Biochemist: The target is a 4'-phosphopantetheinyl transferase domain-containing protein from Eubacteriales.

Target sequence: MTGIDVADVNRIERLLKYNPTFLDSLFCAEEKEYLALRGNNPETIAEFLSLKEAALKALDAREKSDGYSLVEVRVLPNGRHGLVLKGEFRDKKVSASIFHTENNAVAVAETAEN

Starting nanobody, numbered sequentially: QVQLQESGGGLVQAGGSLRLSCAASRSLFRGTVLNWYRQPPGMQRELVATIFPRDITNYADSVKGRFTISRDRARNTVYLQMNSLKPEDTGVYYCNAENLFRRGDDEYDYWGQGTQVTVSS

Predicted starting complex, target first:
């Protein structure tokens, strides 16, 4: 299955300004550590969010209210994004790609199973 | 479109309690941020409490320890439990939903009509 998502960088920037605990609602400690190394910039946060949501859509997980805890983003040494799947998705495989437009992060994710 | 409807406001003595409810017309997307705002008499609307995805909460300093935001996903309802009420808590309380992602005609914030809370001394 294929999932796609678009995260709005400007909206993320606004939420960070007013509600910095926003990151705790979406990201695990390892993800937050990487985001902090990048200065919590809204573009990197948007990348992580769009990847997580696209992966959840590809897993047909639209009804999982706790879904953001089941998909974690890692940045590999070569700069590419990897996904760590948790819980009921632990044995699934999802590949994902990320693109930018001027004001958005766009992620496409695909499951390896038919 | 999402419609939000607040209820539970009223007149209460200082030190008392009220529970506000905000019913949504349909299930909210997991990436939705839910807020309670209030507008005191003659003042601008101010943020009171927020519930984020995975039920992470945040509160204005003026209400921390006295107010609790929560939700019942099965009923599509957000609550604000208000304890130890003070006259300064008087105002119109508004429920607000905002989305994290661009989603067609769901890009805009949604607001309820408000419910009056009056705390007498």
């Amino acid at each position: 299955m294929t999932g796609i998502d678009v995260a709005d960088v400007n909206r993320i920037e606004r939420l960070l300004k007013y509600n910095p605990t926003f990151l705790d609602s979406l990201f695990c400690a390892e993800e937050k550590e990487y985001l902090a190394l990048r200065g919590n910039n809204p573009e990197t946060i948007a990348e992580f969010l769009s990847l997580k949501e696209a992966a959840l859509k590809a897993l047909d997980a639209r009804e999982k209210s706790d879904g953001y805890s089941l998909v974690e983003v890692r940045v590999l040494p070569n700069g590419r994004h990897g996904l760590v799947l948790k819980g009921e998705f632990r044995d699934k495989k999802v590949s994902a790609s990320i693109f930018h437009t001027e004001n958005n992060a766009v992620a496409v994710a695909e499951t390896a199973e038919n | 479109q999402v419609q939000l409807q607040e209820s539970g406001g009223g007149l209460v003595q200082a030190g008392g309690s009220l529970r506000l409810s905000c019913a949504a017309s349909r299930s909210l997307f997991r990436g939705t941020v839910l807020n309670w705002y209030r507008q005191p008499p003659g003042m601008q609307r101010e943020l009171v409490a927020t519930i984020f995805p995975r039920d992470i909460t945040n509160y204005a300093d003026s209400v921390k320890g006295r107010f609790t935001i929560s939700r019942d996903r099965a009923r599509n309802t957000v609550y604000l439990q208000m304890n130890s009420l003070k006259p300064e808590d008087t105002g119109v309380y508004y429920c607000n939903a905002e989305n994290l992602f661009r989603r067609g005609d769901d890009e805009y914030d949604y607001w309820g009509q408000g419910t009056q809370v009056t705390v007498s001394s």

Structural biologist: All structures and binding outcomes here are computed predictions, not measurements.

Biochemist: Take the nanobody mutant R30I+F52Y+R54Q. In CDR1, R30 salt-bridges target E53 and hydrogen-bonds the backbone of target A61, R62 and K64. In CDR2, F52 rests against target N19, F22 and S25, while R54 bonds to the target's D24 and S25 backbone. Tighter or looser predicted binding?

Structural biologist: Looser, with no reliable pose. Isoleucine cannot make arginine's polar contacts, a plausible cause, though the three changes aren't separated.

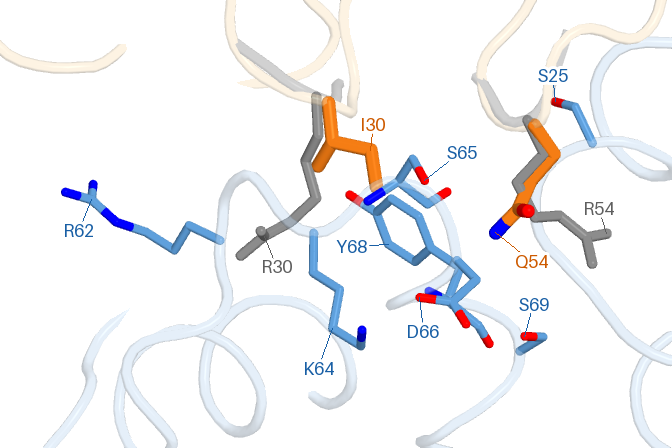
R30I and R54Q near target S25, R62, K64 and Y68, with old side chains gray, new ones orange and target residues blue. The close-ups each come from a single predicted structure, whose polar contacts are dashed; the text follows the consensus of the predictions, so the two can differ.

Biochemist: F29E+P53Q+R54T alters R54 again, along with F29, which touches target E53, and P53, which meets target L26 and Y68. Is it a stronger or weaker predicted binder than the starting design?

Structural biologist: Neither, about on par. E29 loses contact and Q53 only grazes target S65. T54 still bonds to the target's S25 backbone, and new contacts with target N19 and T21 may compensate.

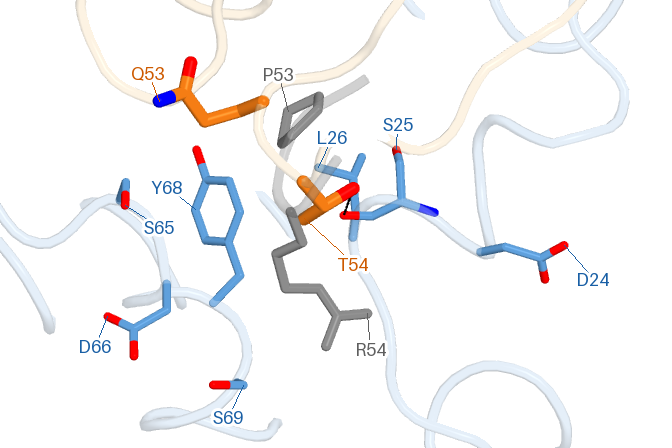
R54T and P53Q near target D24, S25, L26 and S65.

Biochemist: In CDR3, E98 salt-bridges target R14. Would E98D make modelled binding worse or better?

Structural biologist: Worse, and the placement becomes uncertain. Aspartate keeps the charge but is one carbon shorter, so reach probably matters.

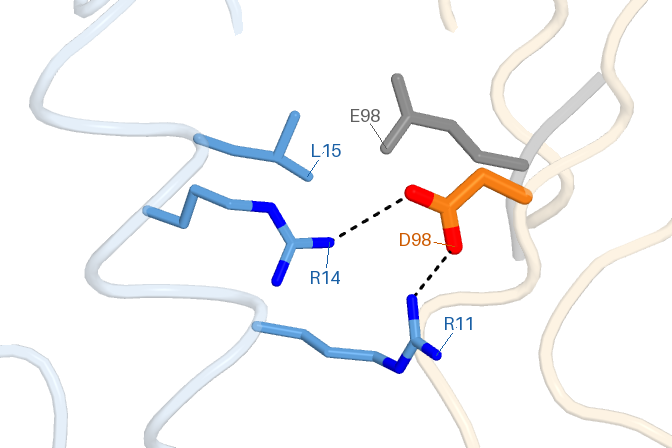
E98D beside target R11, R14 and L15.

Biochemist: CDR3's R102 pairs backbones with target strand residue V6 and salt-bridges target D8. R102K: keep or toss, going by the prediction?

Structural biologist: Either; binding is essentially unaffected, so we stay with the starting design. Lysine loses the bridge but retains the backbone pairing, which may matter more.

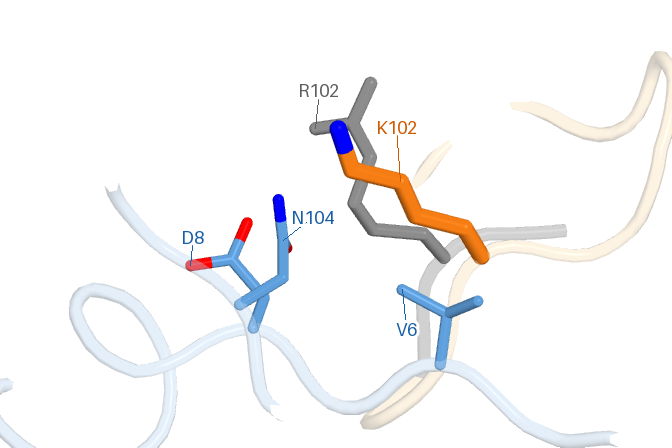
R102K beside target V6, D8 and N104.

Biochemist: Y108, also in CDR3, has no consistent target contact. Tighter or looser in the model after Y108Q?

Structural biologist: Tighter, making this the current lead. Q108 has no lasting contact either, but binder L100 gains a backbone bond with target D8, and binder R54 packs against target S25. The effect may be indirect, through loop shape.

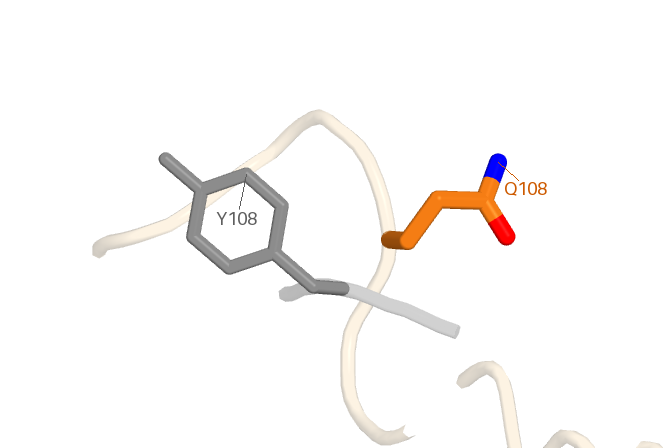
Y108Q, with no target residue close enough to draw.

Biochemist: F29I+G31M changes CDR1, where F29 meets target E53 and G31 brushes target Y68. Stronger or weaker than the current lead, as predicted?

Structural biologist: Weaker, without a dependable pose. Position 29 has tolerated another replacement, so I suspect methionine crowds the glycine site, though it isn't isolated.

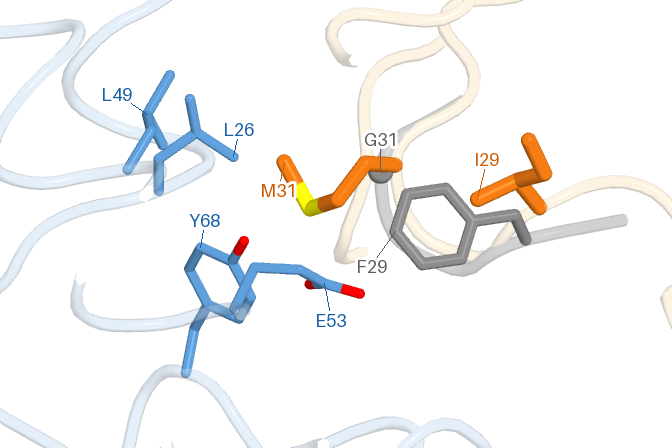
F29I and G31M near target L26, L49, E53 and Y68.

Biochemist: Now L100Q+R102Y+D106R, in CDR3. L100 nestles against target F22, L26 and L49, R102 engages target V6 and D8, and D106 has no regular partner. Would predicted binding be worse or better?

Structural biologist: Far worse, and no convincing complex emerges. Glutamine puts a polar group against a hydrophobic patch, and tyrosine removes the positive charge beside target D8. Any of the three changes could contribute.

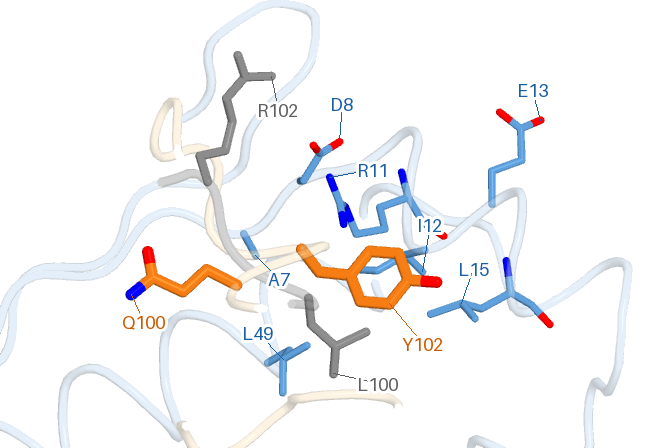
L100Q and R102Y laid onto the earlier pose, near target D8, I12, L15 and L49.

Biochemist: F29G+R54L removes the ring touching target E53 and the arginine lying against target S25. Keep or toss, on computed binding?

Structural biologist: Either; it's about level, so the current lead stays. G29 loses contact, while L54 lies against target S25 and D66. Neither original side chain seems essential.

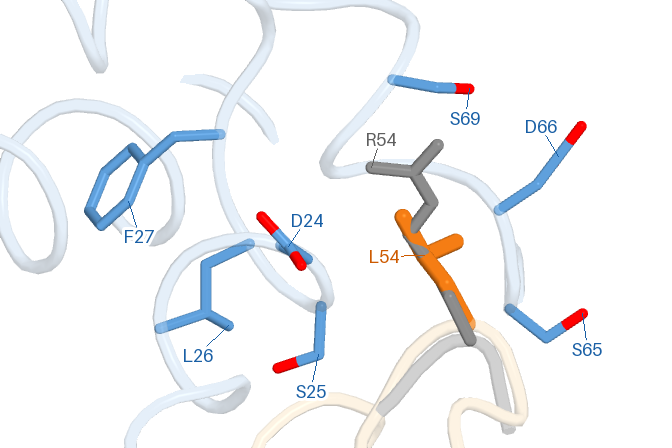
R54L near target D24, S25 and D66.

Biochemist: In G31D+E107S+D109N, G31 skims target Y68, while in CDR3 E107 has no stable contact and D109 salt-bridges target R11. Tighter or looser predicted binding?

Structural biologist: Looser, with the pose unresolved. Neutralizing D109 or giving position 31 a side chain could each be responsible.

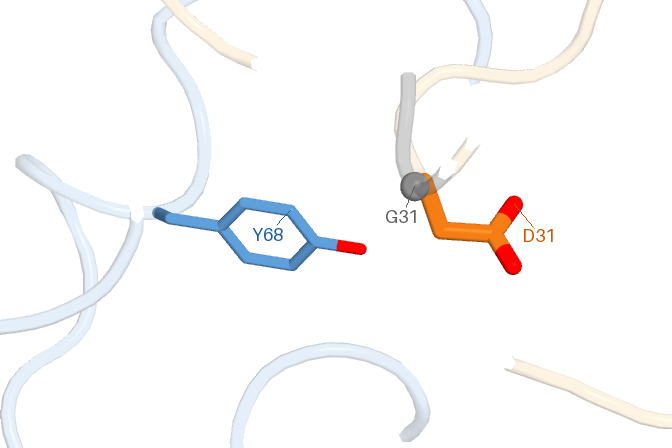
G31D beside target Y68.

Biochemist: F29H+R30N replaces both residues contacting target E53, including the arginine that also packs against target L56 and Y68. A stronger or weaker binder in the model?

Structural biologist: Weaker. H29 makes no sustained contact, and N30 scarcely reaches target E53 and R62. Since position 29 tolerates even glycine, losing arginine's length and charge is the likelier cause.

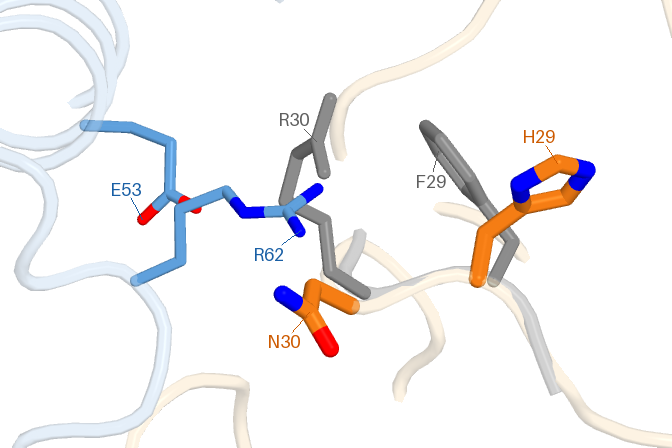
F29H and R30N near target E53 and R62, with the old binder laid onto the new pose.

Biochemist: F52 sits against target N19 and F22. Would F52N alone be expected to make binding worse or better?

Structural biologist: Far worse, with no trustworthy pose. A small polar amide probably cannot replace the ring's hydrophobic packing against target F22.

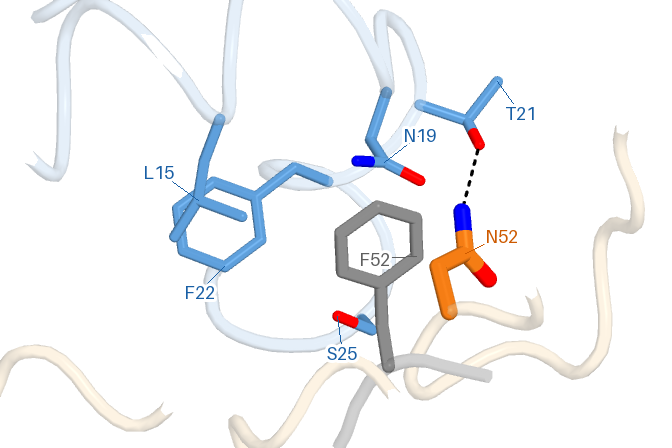
F52N near target L15, N19, F22 and S25.

Biochemist: D109N by itself changes the acid paired with target R11. Keep or toss, by prediction?

Structural biologist: Toss; binding worsens. N109 hardly contacts that arginine. The two side chains are similar in size, so the lost charge is the likely reason.

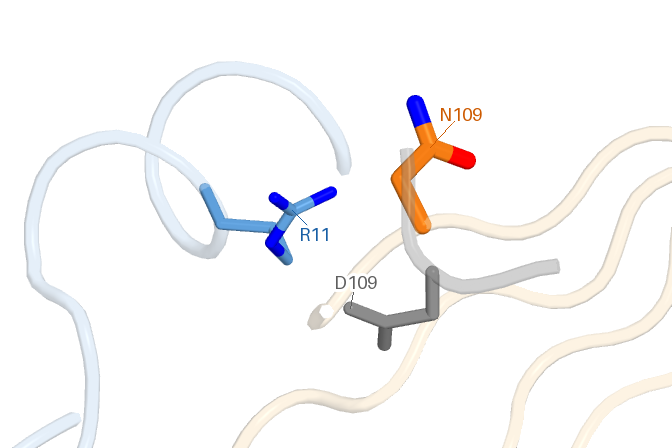
D109N beside target R11.

Biochemist: F52L+R102K revisits the ring against target N19 and F22, and the arginine at target V6 and D8. Tighter or looser modelled binding?

Structural biologist: Tighter, so it becomes the current lead. L52 contacts target N19, F22 and S25, retaining the hydrophobic character asparagine lacks. K102 keeps the backbone pairing and trades the salt bridge for a hydrogen bond to target N104. R102K was neutral earlier, which hints at leucine, but F52L is never seen alone.

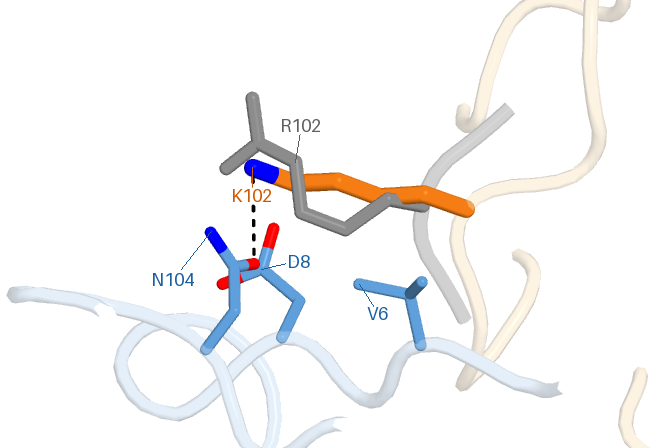
R102K near target V6, D8 and N104.

Biochemist: With G31W+P53S, the old glycine just touches target Y68 and the proline leans on target S25 and L26. Stronger or weaker than the current lead, computationally?

Structural biologist: Weaker. Neither new residue holds a contact, the pose shifts, and binder R30 loses its bridge to target E53. Tryptophan's bulk may be responsible: every mutant replacing G31 fares worse, though always alongside other changes.

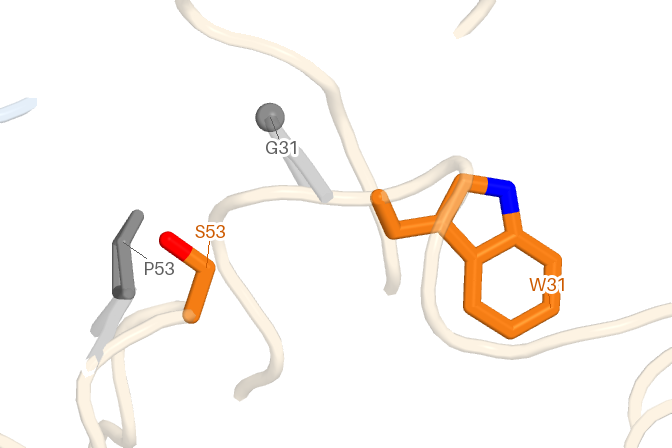
G31W and P53S, with the old binder laid onto the new pose and no target residue close enough to draw.

Biochemist: Consider I56L+N99S+G104P. CDR2's I56 covers target T21, D24 and S25. In CDR3, N99's backbone bonds to target R11, and G104 has no steady partner. Would predicted binding be worse or better?

Structural biologist: Better, and this is now the current lead. L56 and S99 retain those contacts, and P104 adds none. Binder E98 and Q108 gain contacts with target R11. Proline might stiffen the loop favorably, but no single change can be credited.

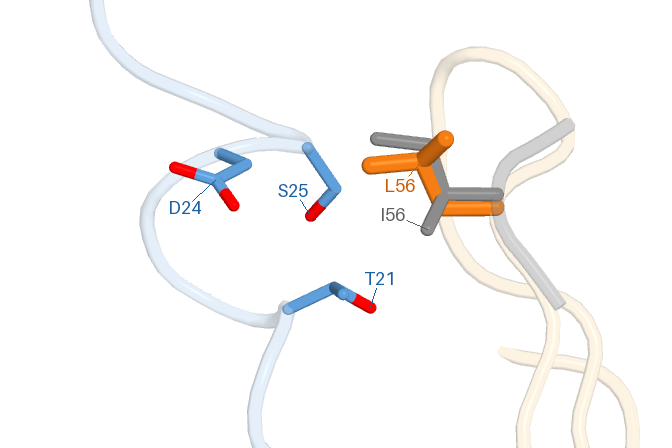
I56L beside target T21, D24 and S25.

Biochemist: R30 still bridges target E53, packs against target L56 and Y68, and bonds to the target's A61, R62 and K64 backbone. R30Y: keep or toss, as modelled?

Structural biologist: Toss; binding worsens. Tyrosine retains only the packing against target Y68. Alone, this change suggests that bulk cannot replace arginine's charge and multiple hydrogen-bond donors.

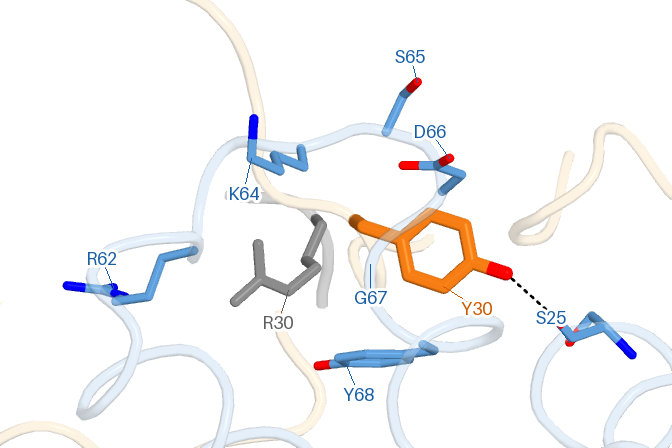
R30Y near target R62, K64 and Y68.

Biochemist: Which design is best overall?

Structural biologist: The one carrying F52L+I56L+N99S+R102K+G104P+Y108Q. Its predicted binding is far better than the starting design's, and its interface is modelled with confidence.

Final sequence: QVQLQESGGGLVQAGGSLRLSCAASRSLFRGTVLNWYRQPPGMQRELVATILPRDLTNYADSVKGRFTISRDRARNTVYLQMNSLKPEDTGVYYCNAESLFKRPDDEQDYWGQGTQVTVSS

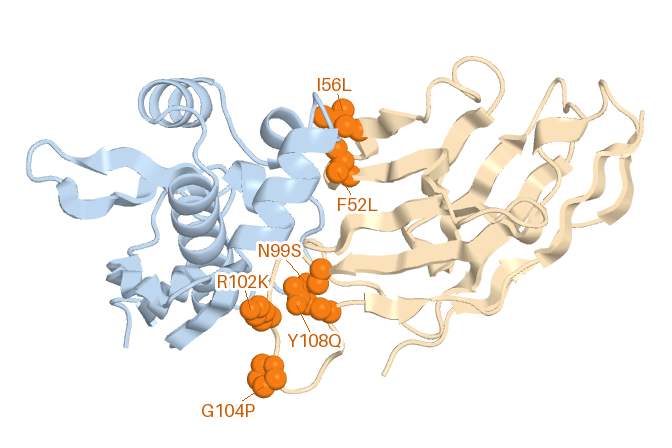
The whole final complex, with the target pale blue, the binder pale orange and side chains differing from the start as orange spheres.

Biochemist: What does this target want from a binder?

Structural biologist: The predictions favor arginine at binder position 30, reaching target E53 and the nearby loop backbone. They favor acids facing target R11 and R14: full-length glutamate at 98 and aspartate at 109.

The hydrophobic surface around target F22 and L26 suits nonpolar side chains at binder 52 and 100, both leucine in the best design. Binder F101, never varied, packs against the target's D5 to A7 strand and L49. Binder positions 100 and 102 pair backbones with that strand, with lysine or arginine acceptable at 102. Glutamine is favored over tyrosine at 108, while 29 and 54 look permissive.

The predictions argue against replacing binder R30, shortening E98, neutralizing D109 or putting a small polar residue at 52. Less certainly, since these changes never appear alone, they also disfavor a polar residue at 100 or replacing G31.